User: The target is 16S rRNA (Guanine(966)-N(2))-methyltransferase RsmD, from Eubacteriales.
Target sequence: MRVISGSARGHKLKAPEGLTTRPTTDRIKESLFNIIAGDLYQCKFLDLFSGSGAMGIEALSRGADKAVFVDKDRKSISIINDNLKATRLDNKAQVLNCDVSTAVSKLKSLNEKFDIIFMDPPYNKGFVESTLTYIAKAGILADDGYIIAEQSQEDSIPQVQGLEVFRIKDYKITKMTFLCNNTNK
Starting binder sequence: MSEEEKKILRKFLEVLKEVAEEDGGEGTFEDFAEALREKGFPDVFLDIIAEKNSYTVRLVDEDDEVLAEIELPRDKKRRFRRLAGLVEKMEKI

Modelled complex:
């Protein structure tokens, strides 16, 4: 997978398999970032279950002010750091090697607020609704911010107190569910 | 600008206006990217950078060469900006 736009445009990112990026994966990232393009200027971006860091790095390349990358897998953390250095975006990044619940608690204690939170948890392990619950209770989503959750096609619409779904983008092999704060409603 | 560059830019703007006008003005940047691939640019990426008051929107080939570039006004009040409003503002300049 490569950076599509911005300061790091054209850079190839390391991936867990170290192989070629599939065209469908690049098209899904392009499509997602076309949807959110207007919200990236000087935003604070949170990349949960980050893997290679591709989403947070794309956000930084396109003008995000800061990105926080969270993954519990040490190999993923090494790849994220390599990719951040290669793209020269490491000075705008914070990398947390821990599970999501620990990361959210830390970010709450630091009074961090995020404009966009992306999450791509492993399928079929209950992580979507549990992670959304952590985010909602910690209050780390900015008032006008939103969460993008990657889900399998078969997954139900998340129902989490304090959040509401306002958009679903269907890519056939996966879907992206968009959630915002459910304030006064 | 070369004649080839002018031709590509005309097509780029033509597709933009078509997407902005379709479905009662509901067209988006995602719809624009899909339409570009269907209407003569199958291997391109749409490169969109938002700044304080503007978008820079580029048509980019697989070798990272910029084939066309436009600037559109940006209003940060709404999520997922519709192209119709942006194209209208551009044409009034």
Structures and outcomes alike are computed here, so any change in binding is a predicted one, not a measured one. In the first trial, Ile48 to Val and Val60 to Met are introduced together. Tighter or looser predicted binding?

Expert: Tighter, by prediction, so both substitutions are carried forward into the reference. Ile48 sits on the binder's first strand and packs on the target's Asn34 and Ala37. Val48 keeps only the Ala37 packing, but its backbone gains a hydrogen bond to the target's Arg62. On the second strand, residue 60 only grazes the target's Arg9, before and after. Nearby, the binder's Ala50 loses its packing on the target's Gly38. The new backbone bond may help, but the contacts don't settle which substitution matters.

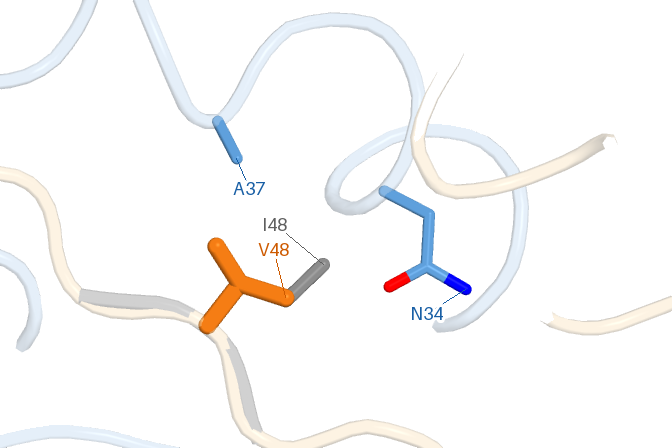
Ile48 to Val in close-up, with the old side chain in gray, the new one in orange and the target's Asn34 and Ala37 in blue. Here and below, any dashes link polar atoms that lie close in one sampled model; some don't hold up in repeat predictions, and the text doesn't count them.

User: Next, on that reference, come Phe45 to Trp and Asp47 to Gly, both on the first strand. What happens to the predicted affinity for the target?

Expert: It is expected to rise, and the reference now carries Trp45 and Gly47. Phe45 packs on the target's Ile4 and Glu30; Trp45 covers those and also Arg2, Asp26 and Arg27. Asp47 gives up a hydrogen bond to the target's Ser5 and a salt bridge with its Arg9, since glycine has no side chain to make them. Elsewhere, the binder's Glu30 forms a salt bridge with the target's Lys169. Tryptophan's larger aromatic surface probably outweighs what Asp47 loses, though the two substitutions are never separated.

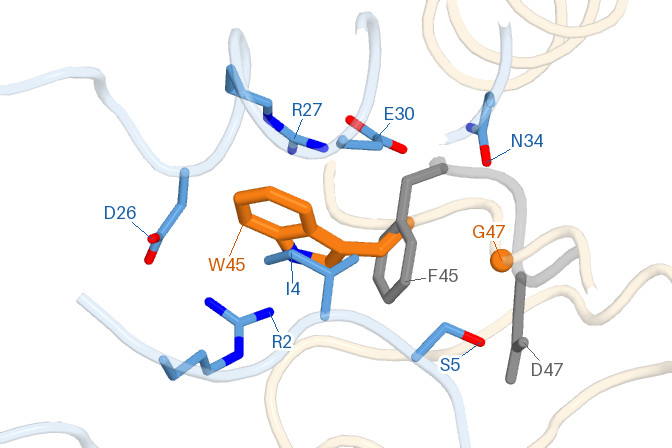
Phe45 to Trp and Asp47 to Gly in close-up, with the target's Arg2, Ile4, Ser5, Asp26, Arg27, Glu30 and Asn34.

User: The third trial combines Glu30 to Ile on the second helix with Arg74 to His and Phe80 to Met, both in loops. How is the favourability of binding affected?

Expert: It is predicted to go down, and the reference stays as it was. The binder's Glu30 hydrogen-bonds to the target's Ser31, packs on Ser31 and Ile35, and pairs with Lys169; Ile30 keeps only the Ile35 packing. Arg74 bonds to the backbone of the target's Gly38, and His74 finds no lasting contact. Phe80 packs on Ile35, Tyr146, Phe166, Arg167 and Phe178, all of which Met80 loses. An uncharged isoleucine can't replace glutamate's pairing with lysine, but the blame can't be divided among the three.

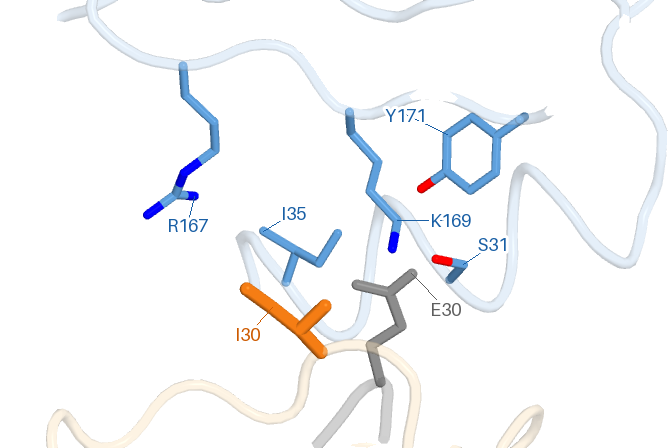
Glu30 to Ile in close-up, with the target's Ser31, Ile35, Arg167, Lys169 and Tyr171.

User: Now take Gly47 to Gln on the first strand, with Lys52 to Leu and Phe80 to Trp in loops. Evaluate their effect on affinity.

Expert: Affinity is predicted to fall by a large margin, so none of the three is kept. Gln47 does gain a hydrogen bond to the backbone of the target's Ile4. But Lys52 had packed on the target's Tyr41, and Leu52 does not. Trp80 touches nothing on the target, where Phe80 packed on a mostly hydrophobic patch. The whole binder also shifts in the model, so these losses can't be pinned on one side chain. Perhaps the bulkier tryptophan doesn't fit where phenylalanine did.

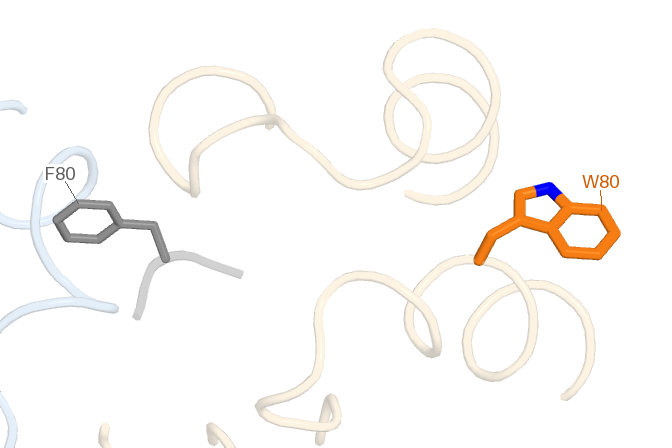
Phe80 to Trp in close-up, with the old binder laid onto the new pose and no target residue close enough to be drawn.

User: The next trial puts acids at two positions: Ile49 to Glu on the first strand and Lys52 to Glu in the loop after it. Is that variant a gain or a loss for binding, in your view?

Expert: Seemingly neither; the prediction is a wash, and the reference is unchanged. Ile49 packs on the target's Gly6 and Arg62. Glu49 keeps Gly6, loses the Arg62 packing, and hydrogen-bonds to Ser5 and to the backbone of Gly6. Glu52 packs on the target's Tyr41 just as Lys52 does. At position 49, polar bonds seem to make up for the lost hydrophobic packing.

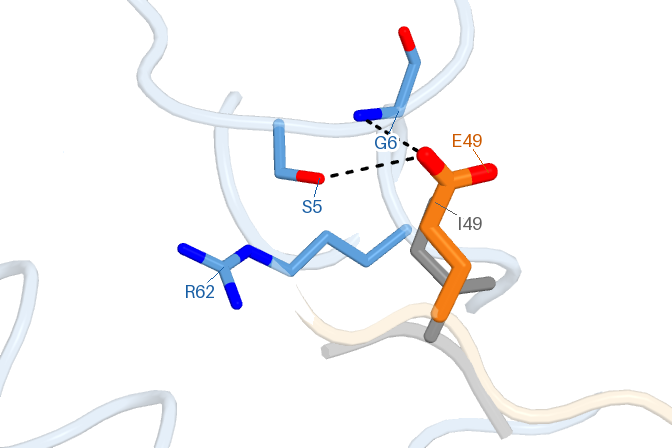
Ile49 to Glu in close-up, with the target's Ser5, Gly6 and Arg62.

User: Position 49 again, this time Ile49 to Thr, together with Arg58 to Lys on the second strand. Tighter or looser?

Expert: Neither, really, as far as the predictions show, and the reference stands. Thr49 still packs on the target's Arg62 and adds a hydrogen bond to Ser5, while giving up Gly6. Residue 58 lies close to the target's Arg9, and exchanging arginine for lysine leaves one positive charge facing another. Since the charge there is unchanged and position 49 trades one contact for another, a near-even result is plausible.

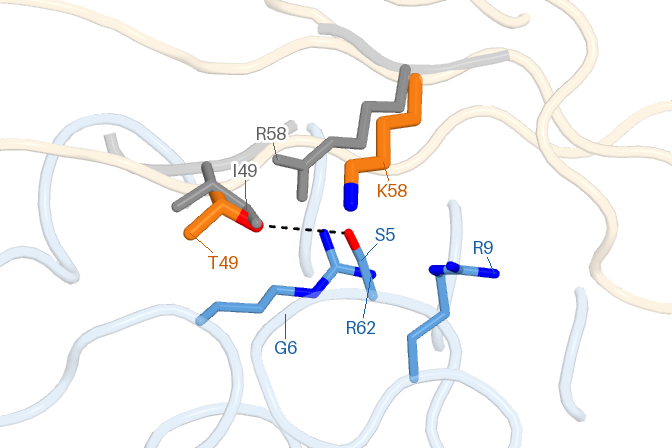
Ile49 to Thr and Arg58 to Lys in close-up, with the target's Ser5, Gly6, Arg9 and Arg62.

User: What happens to affinity when Val44 to Ala, Gly47 to Lys and Val66 to Ala are introduced into the reference?

Expert: It is predicted to fall steeply, and all three are dropped. The model no longer places the binder reliably, so there are no new contacts to read. In the reference, Val44, in a loop, makes a backbone hydrogen bond to the target's Arg27. Gly47 lightly touches Ser5 and Asn34, and Val66, in another loop, grazes Arg9. Lys47 may be the main problem, since it brings a positive charge to a spot where Asp47 once paired with Arg9, but this trial doesn't isolate it.

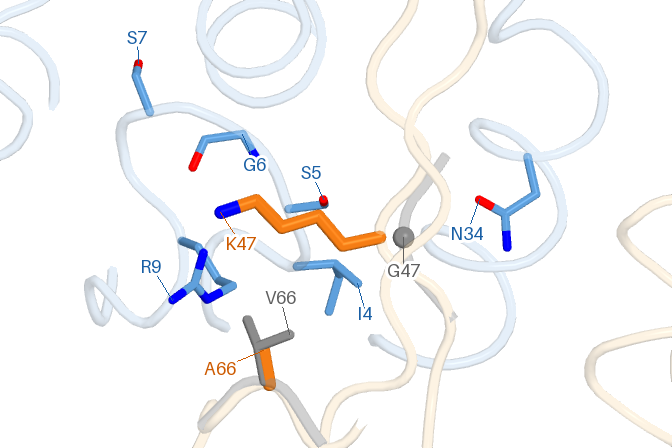
Gly47 to Lys and Val66 to Ala in close-up, with the variant laid onto the earlier design's pose and the target's Ile4, Ser5, Gly6, Ser7, Arg9 and Asn34.

User: Then Leu46 to Lys on the first strand, with Arg74 to Thr and Arg79 to Phe in loops. How does this affect the favourability of binding?

Expert: It goes down sharply in the prediction, and the reference is kept. Again the binder has no dependable placement. What is at stake is clear from the reference: Leu46 makes backbone hydrogen bonds to the target's Glu30 and Asn34, Arg74 bonds to the backbone of Gly38, and Arg79 packs on Tyr146 and Phe166. Threonine is much shorter than arginine and may not reach Gly38, but any of the three could be responsible.

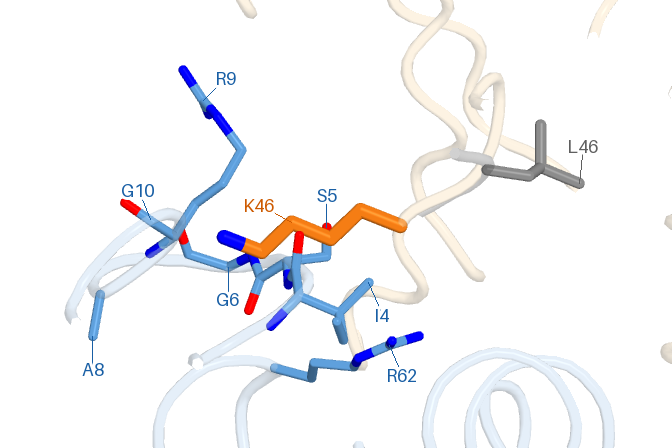
Leu46 to Lys in close-up, with the variant laid onto the earlier design's pose and the target's Ile4, Ser5, Gly6, Ala8, Arg9, Gly10 and Arg62.

User: Two second-strand substitutions follow, Arg58 to Asp and Met60 to Trp. Evaluate their effect on affinity.

Expert: Affinity is predicted to decrease, so Arg58 and Met60 stay. This is surprising from the local contacts. Asp58 removes the like charge near the target's Arg9, and Trp60 packs on Arg2, Ile4 and Arg9, where Met60 packs on Arg9 alone; it also hydrogen-bonds to the backbone of Ile4. Elsewhere, though, Trp45 loses its packing on Arg2, and the binder's Glu30 loses its salt bridge with Lys169. The bulky Trp60 may crowd Trp45, but the contacts don't fully explain the result.

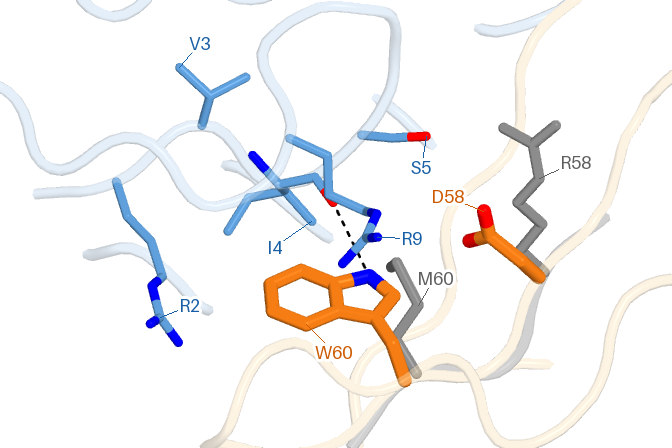
Met60 to Trp and Arg58 to Asp in close-up, with the target's Arg2, Val3, Ile4, Ser5 and Arg9.

User: Next, Arg37 to Lys on the second helix, Trp45 to Pro on the first strand and Asp64 to Gly in a loop. Gain or loss?

Expert: Seemingly a loss, and a large one by prediction; the reference doesn't change. No trustworthy placement emerges for this variant. In the reference, Arg37 packs on the target's Arg27 despite the like charges, and Trp45 spreads over Arg2, Ile4, Asp26, Arg27 and Glu30. Asp64 packs on Arg2 and Gly10, forms a salt bridge with Arg2, and makes a backbone hydrogen bond to Arg9. Proline has no aromatic ring and glycine no charge, so both likely cost binding, in unknown shares.

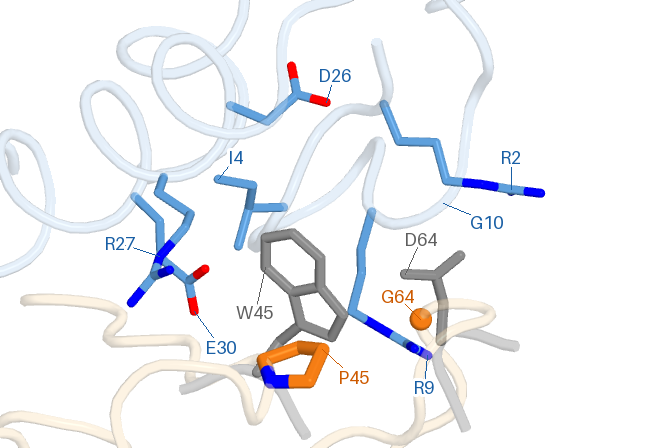
Trp45 to Pro and Asp64 to Gly in close-up, with the target's Arg2, Ile4, Arg9, Gly10, Asp26, Arg27 and Glu30.

User: Now Val48 to Lys on the first strand, with two milder loop substitutions, Asp64 to Glu and Phe80 to Tyr. Tighter or looser?

Expert: Much looser, according to the prediction, and nothing is carried forward. Once more the model can't settle on a placement. Val48 packs on the target's Asn34 and Ala37, with backbone hydrogen bonds to Asn34 and Arg62. Glu64 keeps the negative charge that pairs with Arg2, and Tyr80 keeps an aromatic ring for the patch around Phe166. That makes Lys48, a long charged chain replacing a small hydrophobic one, the likeliest culprit, though this isn't proven.

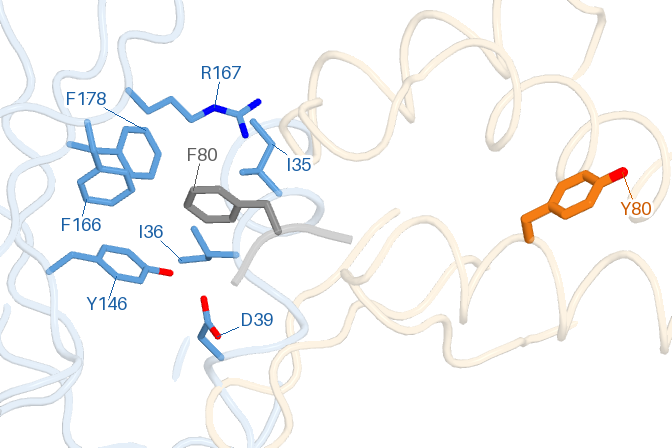
Phe80 to Tyr in close-up, with the variant laid onto the earlier design's pose and the target's Ile35, Ile36, Asp39, Tyr146, Phe166, Arg167 and Phe178.

User: What happens to affinity with Phe41 to Tyr, Lys52 to Glu and Val87 to Pro, all in loops?

Expert: It is expected to rise, and the reference now carries Tyr41, Glu52 and Pro87. The contacts don't make the reason plain. Binder residues 41 and 87 have no lasting contact with the target in either version, and Glu52 packs on the target's Tyr41 as Lys52 did. Elsewhere, Thr28 now packs on the target's Ile35, the binder's Glu30 bonds to Asn34 but loses Lys169, and Pro42 gains a backbone hydrogen bond to Arg27. The improvement belongs to the trio.

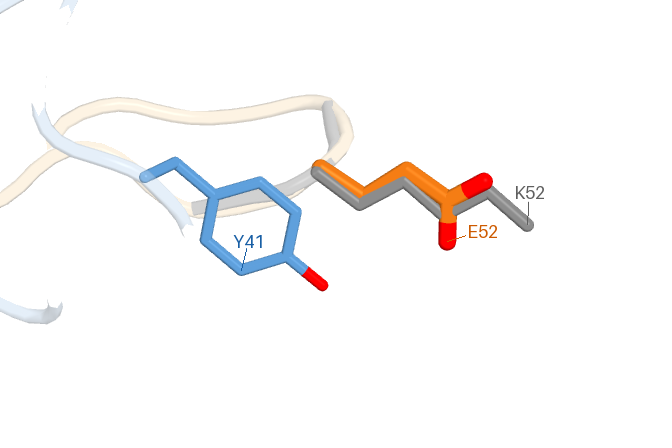
Lys52 to Glu in close-up, with the target's Tyr41.

User: On this new reference, Arg78 to Ala and Arg82 to Pro, also in loops. How is the favourability of binding affected?

Expert: It is about the same in the prediction, and the reference is retained. Arg78 touches nothing on the target, nor does Ala78. Arg82 packs on the target's Tyr146, Phe166 and Cys180, and Pro82 loses all three. Leu83 also gives up its packing on Ile35 and Ile36. In exchange, Arg79 gains a salt bridge with Asp39 and a hydrogen bond to the backbone of Asp144, which may balance the account.

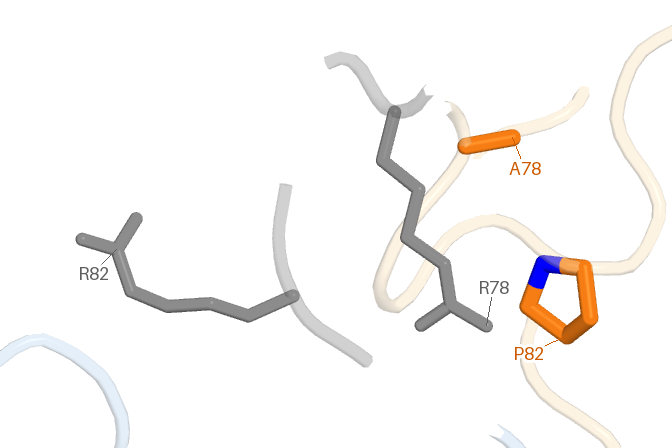
Arg82 to Pro and Arg78 to Ala in close-up, with the old binder laid onto the new pose and no target residue close enough to be drawn.

User: Position 49 returns with Ile49 to Lys, alongside Pro87 to Leu. Evaluate the effect on affinity.

Expert: Affinity is predicted to decrease, so Ile49 and Pro87 remain. Ile49 packs on the target's Ser5 and Arg62, and Lys49 on Gly6 and Arg62. Residue 87 makes no lasting contact either way. Farther off, Arg82 loses its packing on Tyr146 and Phe166. Lysine sets a positive charge beside the target's Arg62, which may be why it fares worse than the glutamate and threonine tried here earlier, though Leu87 can't be ruled out.

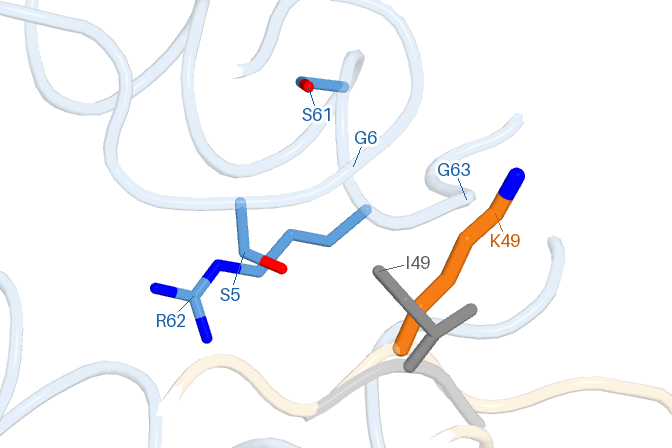
Ile49 to Lys in close-up, with the target's Ser5, Gly6, Ser61, Arg62 and Gly63.

User: And Met60 to Trp once more, now with Leu83 to Gln in the loop near the C-terminus. Gain or loss?

Expert: Seemingly a loss, by prediction, and neither is adopted. Leu83 packs on the target's Ile35, Ile36, Tyr146, Phe166, Arg167 and Phe178, and makes a backbone hydrogen bond to Asp39. Gln83 keeps none of this. Trp60 packs on Arg9, as Met60 does, while Trp45 again loses Arg2. A polar glutamine probably suits that largely hydrophobic patch poorly, but Trp60 may share the blame.

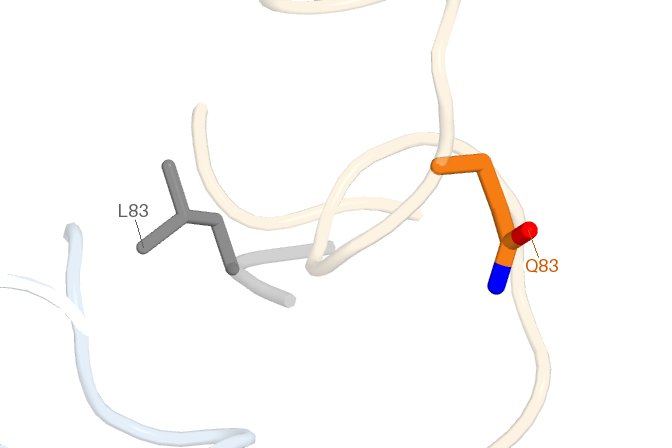
Leu83 to Gln in close-up, with the old binder laid onto the new pose and no target residue close enough to be drawn.

User: Which design is best overall, then?

Expert: The reference set by the trial of Tyr41, Glu52 and Pro87, which also carries Trp45, Gly47, Val48 and Met60. It is predicted to bind far better than the starting design.
Best design sequence: MSEEEKKILRKFLEVLKEVAEEDGGEGTFEDFAEALREKGYPDVWLGVIAEENSYTVRLMDEDDEVLAEIELPRDKKRRFRRLAGLPEKMEKI

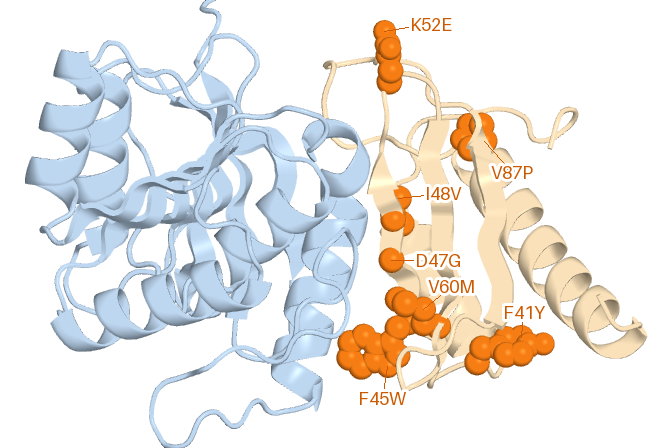
The whole final complex, with the target in pale blue, the binder in pale orange and the side chains that differ from the start as orange spheres.

User: What does this target want from a binder?

Expert: The predictions favor a first strand with a broad aromatic at 45, where Trp45 covers the target's Arg2, Asp26, Arg27 and Glu30, and a small hydrophobic residue at 48, against Ala37. Position 49 is more forgiving: isoleucine, glutamate and threonine come out about level. Lysine at 46, 47, 48 or 49 appears only in variants predicted to be worse, always with other substitutions, so avoiding it there is prudent rather than proven.

Around that strand, an acid at 64 suits the target's Arg2, Arg74 suits the backbone of Gly38, and Glu30 on the second helix suits Ser31 and Asn34. Each was replaced only in losing combinations.

The patch formed by the target's Ile35, Ile36, Tyr146, Phe166 and Phe178 calls for hydrophobic side chains. Leu83 fills it in the final model, as Phe80 did in earlier ones, and replacements at either position accompany losses. Arg82, at its edge, looks dispensable.

Two cautions remain. Tryptophan at 60 adds contacts in one trial yet sits in a losing pair both times, so more contact doesn't guarantee tighter predicted binding. And the gain that came with Tyr41, Glu52 and Pro87 has no clear explanation at the interface, so it is best treated as a property of the set.